The target was the flagellar secretion chaperone FliS from Gammaproteobacteria: MYSTNSAAAQYKRINTESALEQANPHQLIQMLMNGAIERLIQAKAAMQNGDIPLKGLLLGKATMIIAGLQSSLDPKHSRDLVDNLDALYDYMQRRLLEANIKNDPVMIDEVSNLMRTVKSAWDAIAPAA

The starting binder was a nanobody, numbered sequentially along its chain: QVQLVESGGGVVQPGRSLRLSCAASGSGFIILLMGWYRQAPGKQRELVASITVRDGNANYADSVKGRFTISRDNSKNTMYLQMNSLKPEDTAVYYCYAVALPTSSSVRSSDVIYWGQGTQVTVSS

All structures and outcomes here were computed, not measured.

## Design 1: position 112

The edit V to H at position 112, in CDR3, gave a predicted interaction far weaker than that of the starting binder, the first incumbent. Valine had packed against the target's A87, L88 and Y91, and the variant had no reliable pose. A larger, polar ring probably suited this hydrophobic patch poorly.

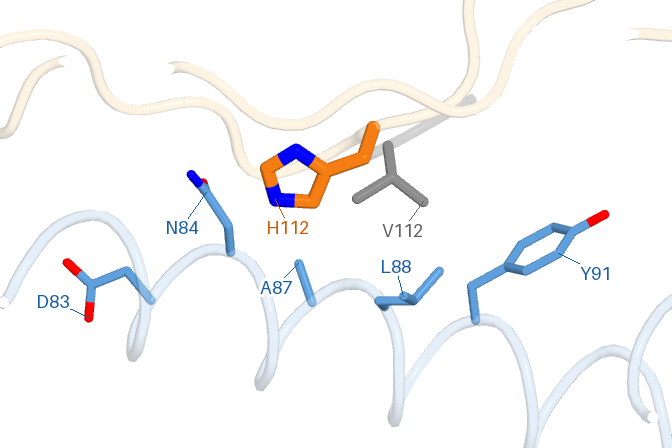
V to H at position 112 beside the target's A87, L88 and Y91, with the old side chain gray, the new one orange and target residues blue. Dashes in these pictures mark polar contacts in a single prediction; only those that persist from model to model count as bonds in the text.

## Design 2: position 102

With P to V at position 102 installed, the nanobody was predicted to be a superior binder, and it became the incumbent. This CDR3 residue kept its backbone hydrogen bond to the target's N84 but stopped packing against it. Elsewhere, binder L32 gained contact with target L88, while binder S105 lost its backbone hydrogen bond to target D80. Removing proline's rigid ring may have let the loop settle more comfortably.

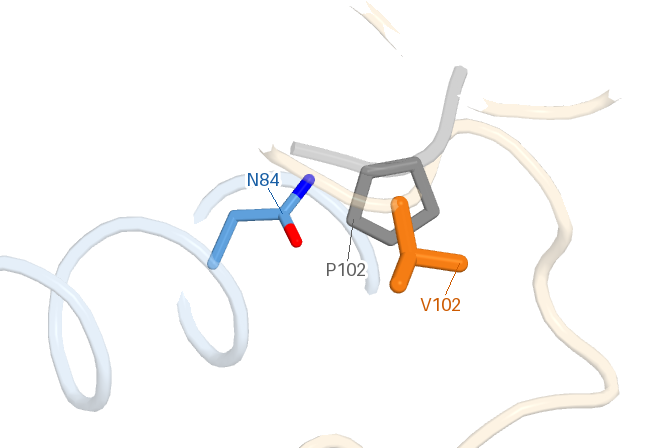
P to V at position 102, with the target's N84.

## Design 3: position 59

According to the model, N to S at position 59 likely enhanced binding greatly, and the edit was carried forward. Both side chains rested against the target's D109, so the contacts alone did not explain the gain. The smaller serine may simply have fitted this part of CDR2 better.

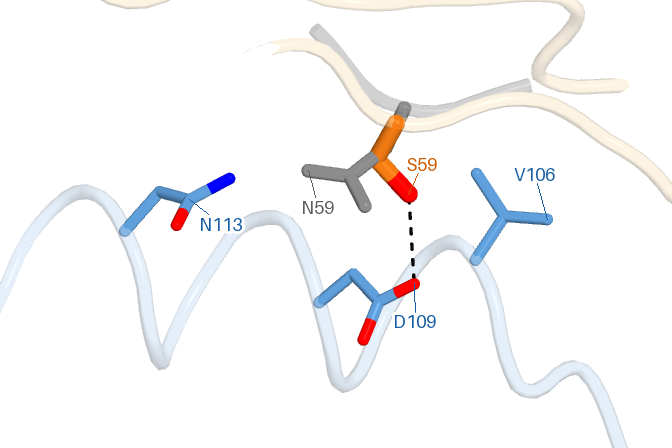
N to S at position 59, with the target's V106, D109 and N113.

## Design 4: positions 29 and 57

Predicted affinity went up with F to Y at position 29 and N to T at position 57, and both edits entered the incumbent. Position 29, in CDR1, had no lasting target contact before or after, and position 57, in CDR2, only grazed the target's N113 in either form. Binder R108 no longer sat near the target's R79, which may have eased repulsion between positive charges. Neither edit could be credited alone.

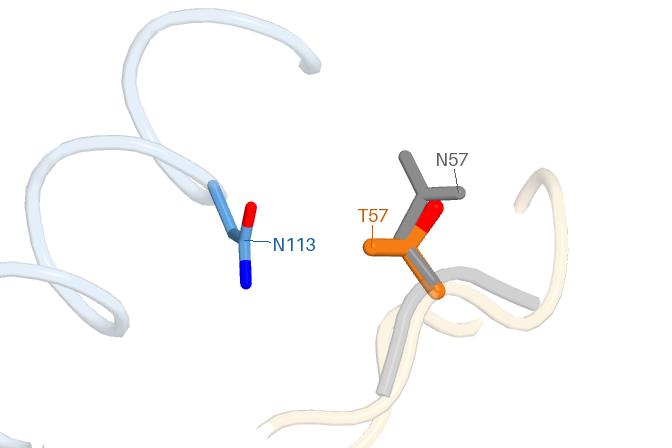
N to T at position 57, with the target's N113.

## Design 5: positions 59 and 97

The variant carrying S to T at position 59 and Y to F at position 97 lost much predicted strength against the incumbent. Binder S59 had been touching target D109 and by now also hydrogen bonded to target N113. Binder Y97, in CDR3, had packed against target E110 and hydrogen bonded to it. No dependable pose emerged for the variant. Threonine's extra methyl group could have crowded the interface, or phenylalanine's missing hydroxyl could have cost a useful bond.

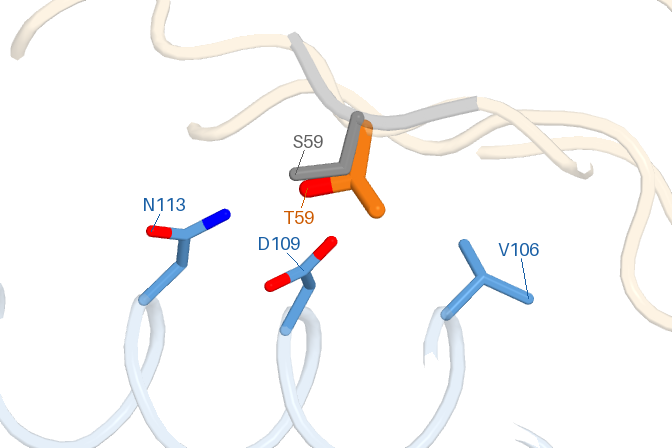
S to T at position 59, laid onto the earlier design's pose, with the target's V106, D109 and N113.

## Design 6: positions 59 and 99

With S to N at position 59 and V to I at position 99, the nanobody was expected to be a far inferior binder, and the incumbent stayed. Asparagine kept serine's contacts with the target's D109 and N113 and added a hydrogen bond to D109. Isoleucine, in CDR3, lay against the target's Y91 and L114 just as valine had. Binder S105 even regained its backbone bond to target D80. Nothing in these contacts accounted for the drop, a reminder that extra hydrogen bonds need not improve a design.

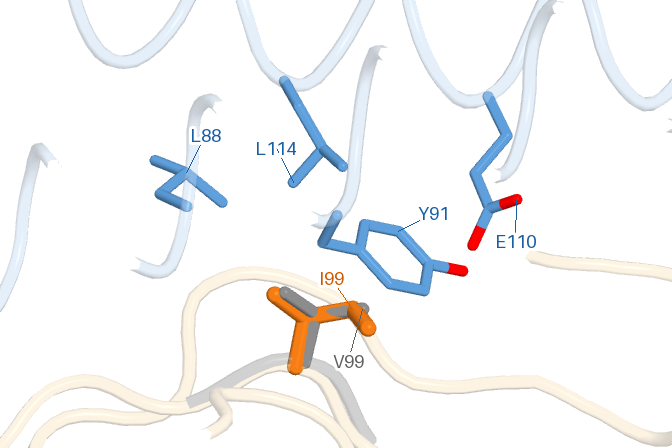
V to I at position 99, with the target's L88, Y91, E110 and L114.

## Design 7: positions 52 and 113

The model indicated that T to N at position 52 with I to Y at position 113 likely diminished binding severely, so neither was kept. Binder T52, in CDR2, had packed against target N113, and binder I113, in CDR3, against target Y91. The variant could not be placed with confidence. Both replacements were larger and more polar, and either might have disturbed a close fit.

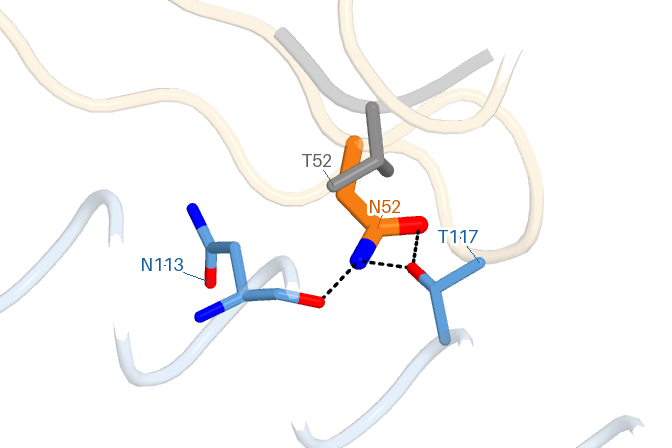
T to N at position 52, with the target's N113 and T117.

## Design 8: positions 32 and 112

Predicted affinity fell sharply with L to A at position 32 and V to L at position 112, leaving the incumbent in place. Binder L32, in CDR1, had touched the target's L88 and L114, while binder V112 had covered the target's A87, L88 and Y91. The variant's pose was uncertain. Alanine may have left a gap, or leucine, like histidine earlier, may have been too large for valine's place.

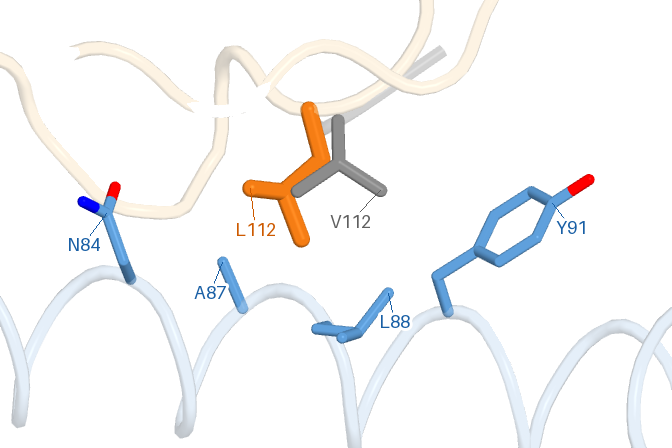
V to L at position 112, laid onto the earlier design's pose, with the target's N84, A87, L88 and Y91.

## Design 9: position 59

The edit S to N at position 59, made alone, gave a far weaker predicted interaction than the incumbent's. Asparagine still touched the target's D109 but lacked serine's hydrogen bond to target N113, and binder R108 again lay near target R79. This edit was thus enough for a loss like that of design 6, leaving the effect of isoleucine at position 99 unknown. Since asparagine had fared badly with and without the bond to N113, its size seemed the likelier problem.

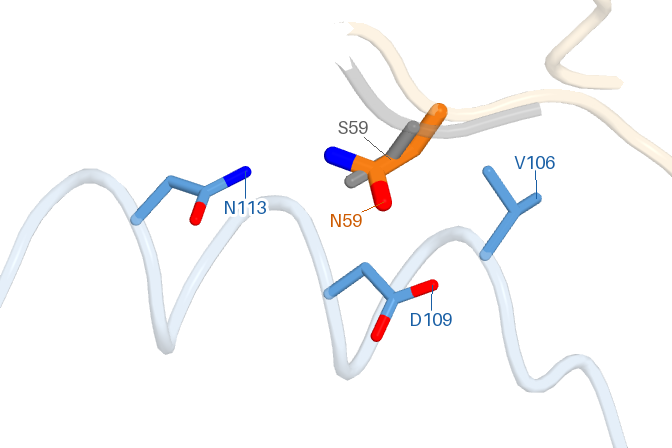
S to N at position 59, with the target's V106, D109 and N113.

## Design 10: positions 52 and 102

With T to S at position 52 and V to Y at position 102, the nanobody was predicted to bind better, and it became the incumbent. Serine preserved the contact with target N113. Tyrosine kept the backbone bond to target N84, packed against the target's D80 and N84, and hydrogen bonded to D80. Binder R54 traded its hydrogen bond to target S120 for packing against target R116 and T117, while binder R108 lay near target R79. Tyrosine's broad ring and hydroxyl plausibly suited this polar surface, although the gain belonged to the two edits together.

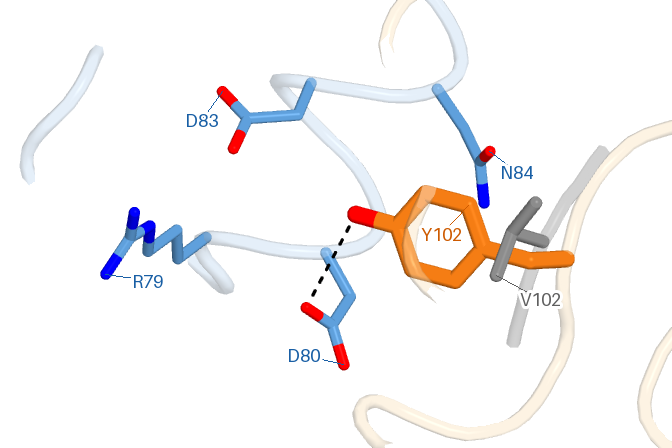
V to Y at position 102, with the target's R79, D80, D83 and N84.

## Design 11: position 102

By the model's account, Y to P at position 102 likely reduced binding greatly, and tyrosine stayed. Proline touched the target's N84 but lost the backbone bond to it and all contact with target D80. Binder R108 also lost the packing against target R79 and the salt bridge to D80 that it made in the incumbent. Proline probably both removed useful surface and constrained the loop.

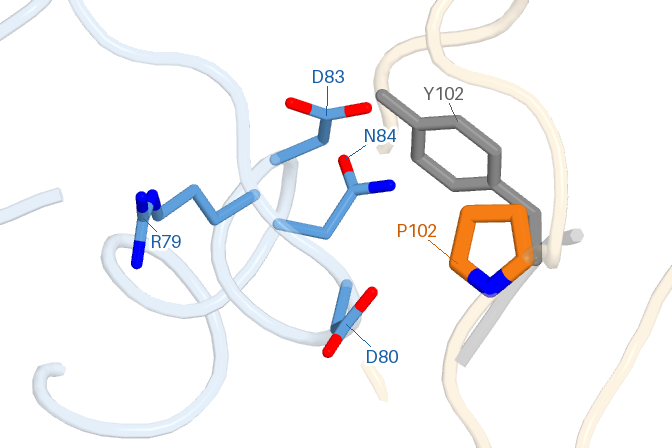
Y to P at position 102, with the target's R79, D80, D83 and N84.

## Design 12: position 54

Predicted affinity went down with R to L at position 54, in CDR2, so arginine was retained. It had lain along the target's R116 and T117, whereas leucine touched only target S120. A long, flexible side chain with a polar tip seemed to suit this stretch of helix better than a shorter hydrophobic one.

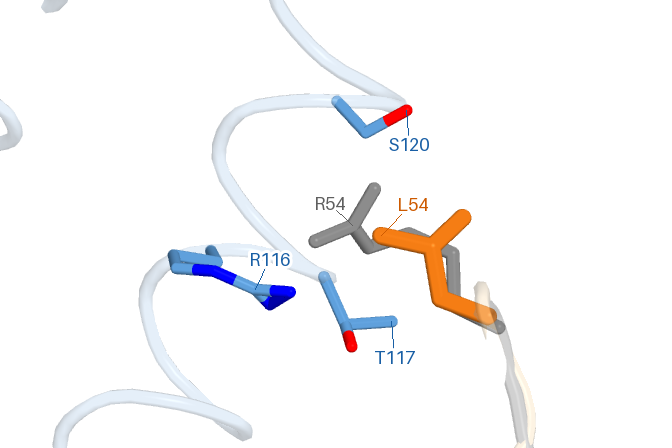
R to L at position 54, with the target's R116, T117 and S120.

## Design 13: positions 54 and 111

The variant with R to Q at position 54 and D to Y at position 111 fell far below the incumbent in predicted strength. Binder R54 had packed against the target's R116 and T117, and binder D111, in CDR3, had formed a salt bridge with target R94. The variant had no trustworthy pose. Losing that charge pair was a plausible cause, but so was glutamine's shorter reach.

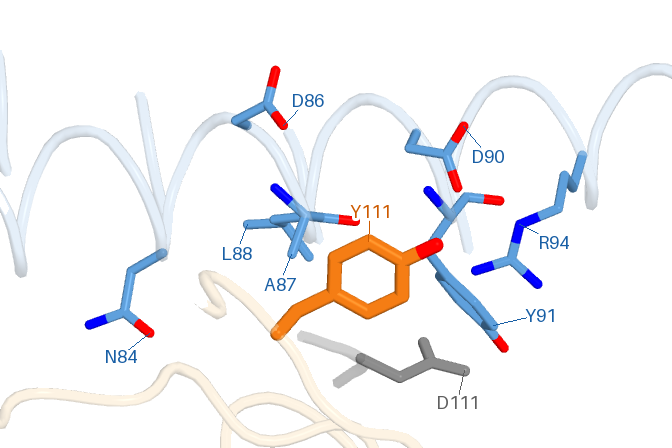
D to Y at position 111, laid onto the earlier design's pose, with target residues including A87, D90, Y91 and R94.

## Design 14: position 102

With Y to G at position 102, the nanobody was expected to be an inferior binder, and the incumbent stood. Glycine kept only the backbone bond to target N84. Binder S105 gained a hydrogen bond to target D80, but binder R108 lost its contacts with target R79 and D80. The loss was milder than with proline, suggesting that both backbone freedom and tyrosine's side chain mattered.

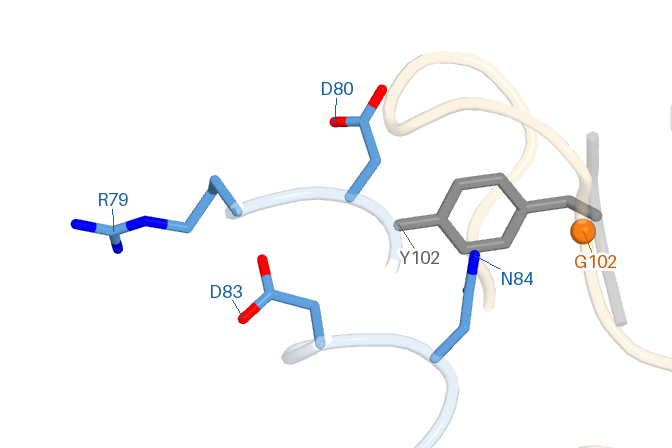
Y to G at position 102, with the target's R79, D80, D83 and N84.

## Design 15: position 108

The model suggested that R to S at position 108, in CDR3, likely weakened binding greatly, and the edit was dropped. Arginine had packed against the target's R79 and formed salt bridges with the target's D80 and D83, while serine made no persistent contact. Attraction to the aspartates apparently outweighed repulsion from R79.

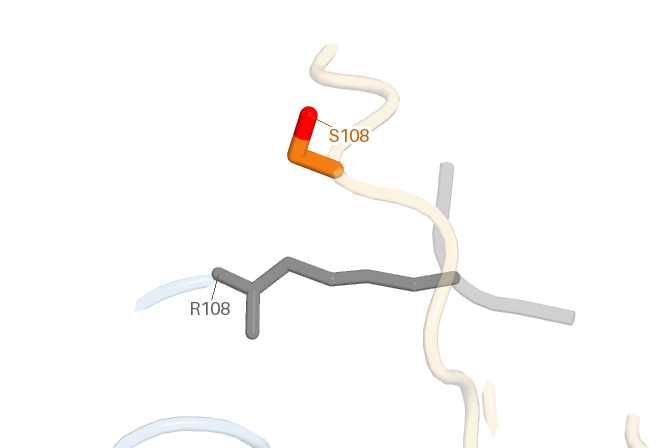
R to S at position 108, with the old binder laid onto the new pose and no target residue close enough to draw.

## The resulting binder

Design 10 was the best overall, with a confidently modelled interface and far stronger predicted binding than the start. It carried F to Y at position 29, T to S at 52, N to T at 57, N to S at 59 and P to Y at 102.

Its sequence was: QVQLVESGGGVVQPGRSLRLSCAASGSGYIILLMGWYRQAPGKQRELVASISVRDGTASYADSVKGRFTISRDNSKNTMYLQMNSLKPEDTAVYYCYAVALYTSSSVRSSDVIYWGQGTQVTVSS

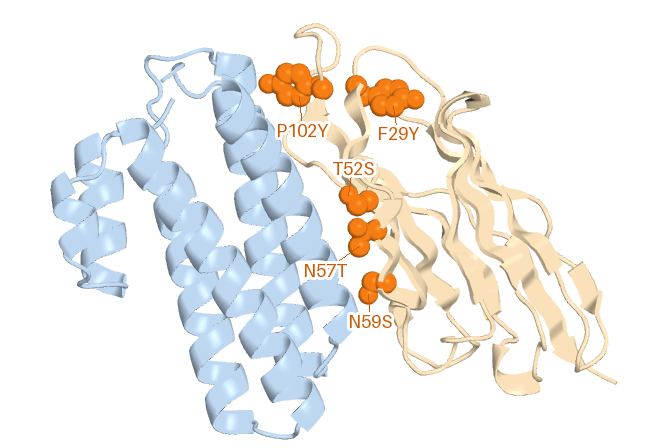
The final complex, with the target pale blue, the binder pale orange and side chains that differ from the start as orange spheres.

The predictions favored a hydrophobic center, with binder L32, L33, V99, L101, V112 and I113 covering the target's A87, L88, Y91 and L114. In the framework, left unedited, binder L47 met target V106 and M107, and binder Y37 hydrogen bonded to target R95.

Around that center, they favored tyrosine at binder position 102 against target D80 and N84, arginine at 108 for target D80 and D83, and arginine at 54 along target R116 and T117. Small serines served at binder positions 52 and 59, beside target N113 and D109. Binder D111 paired with target R94 and binder Y97 rested on target E110, though neither was edited alone.

The predictions argued against asparagine at binder position 59, proline or glycine at 102, leucine at 54, serine at 108 and histidine at 112. More tentatively, they favored leaving the hydrophobic center's side chains at their original size.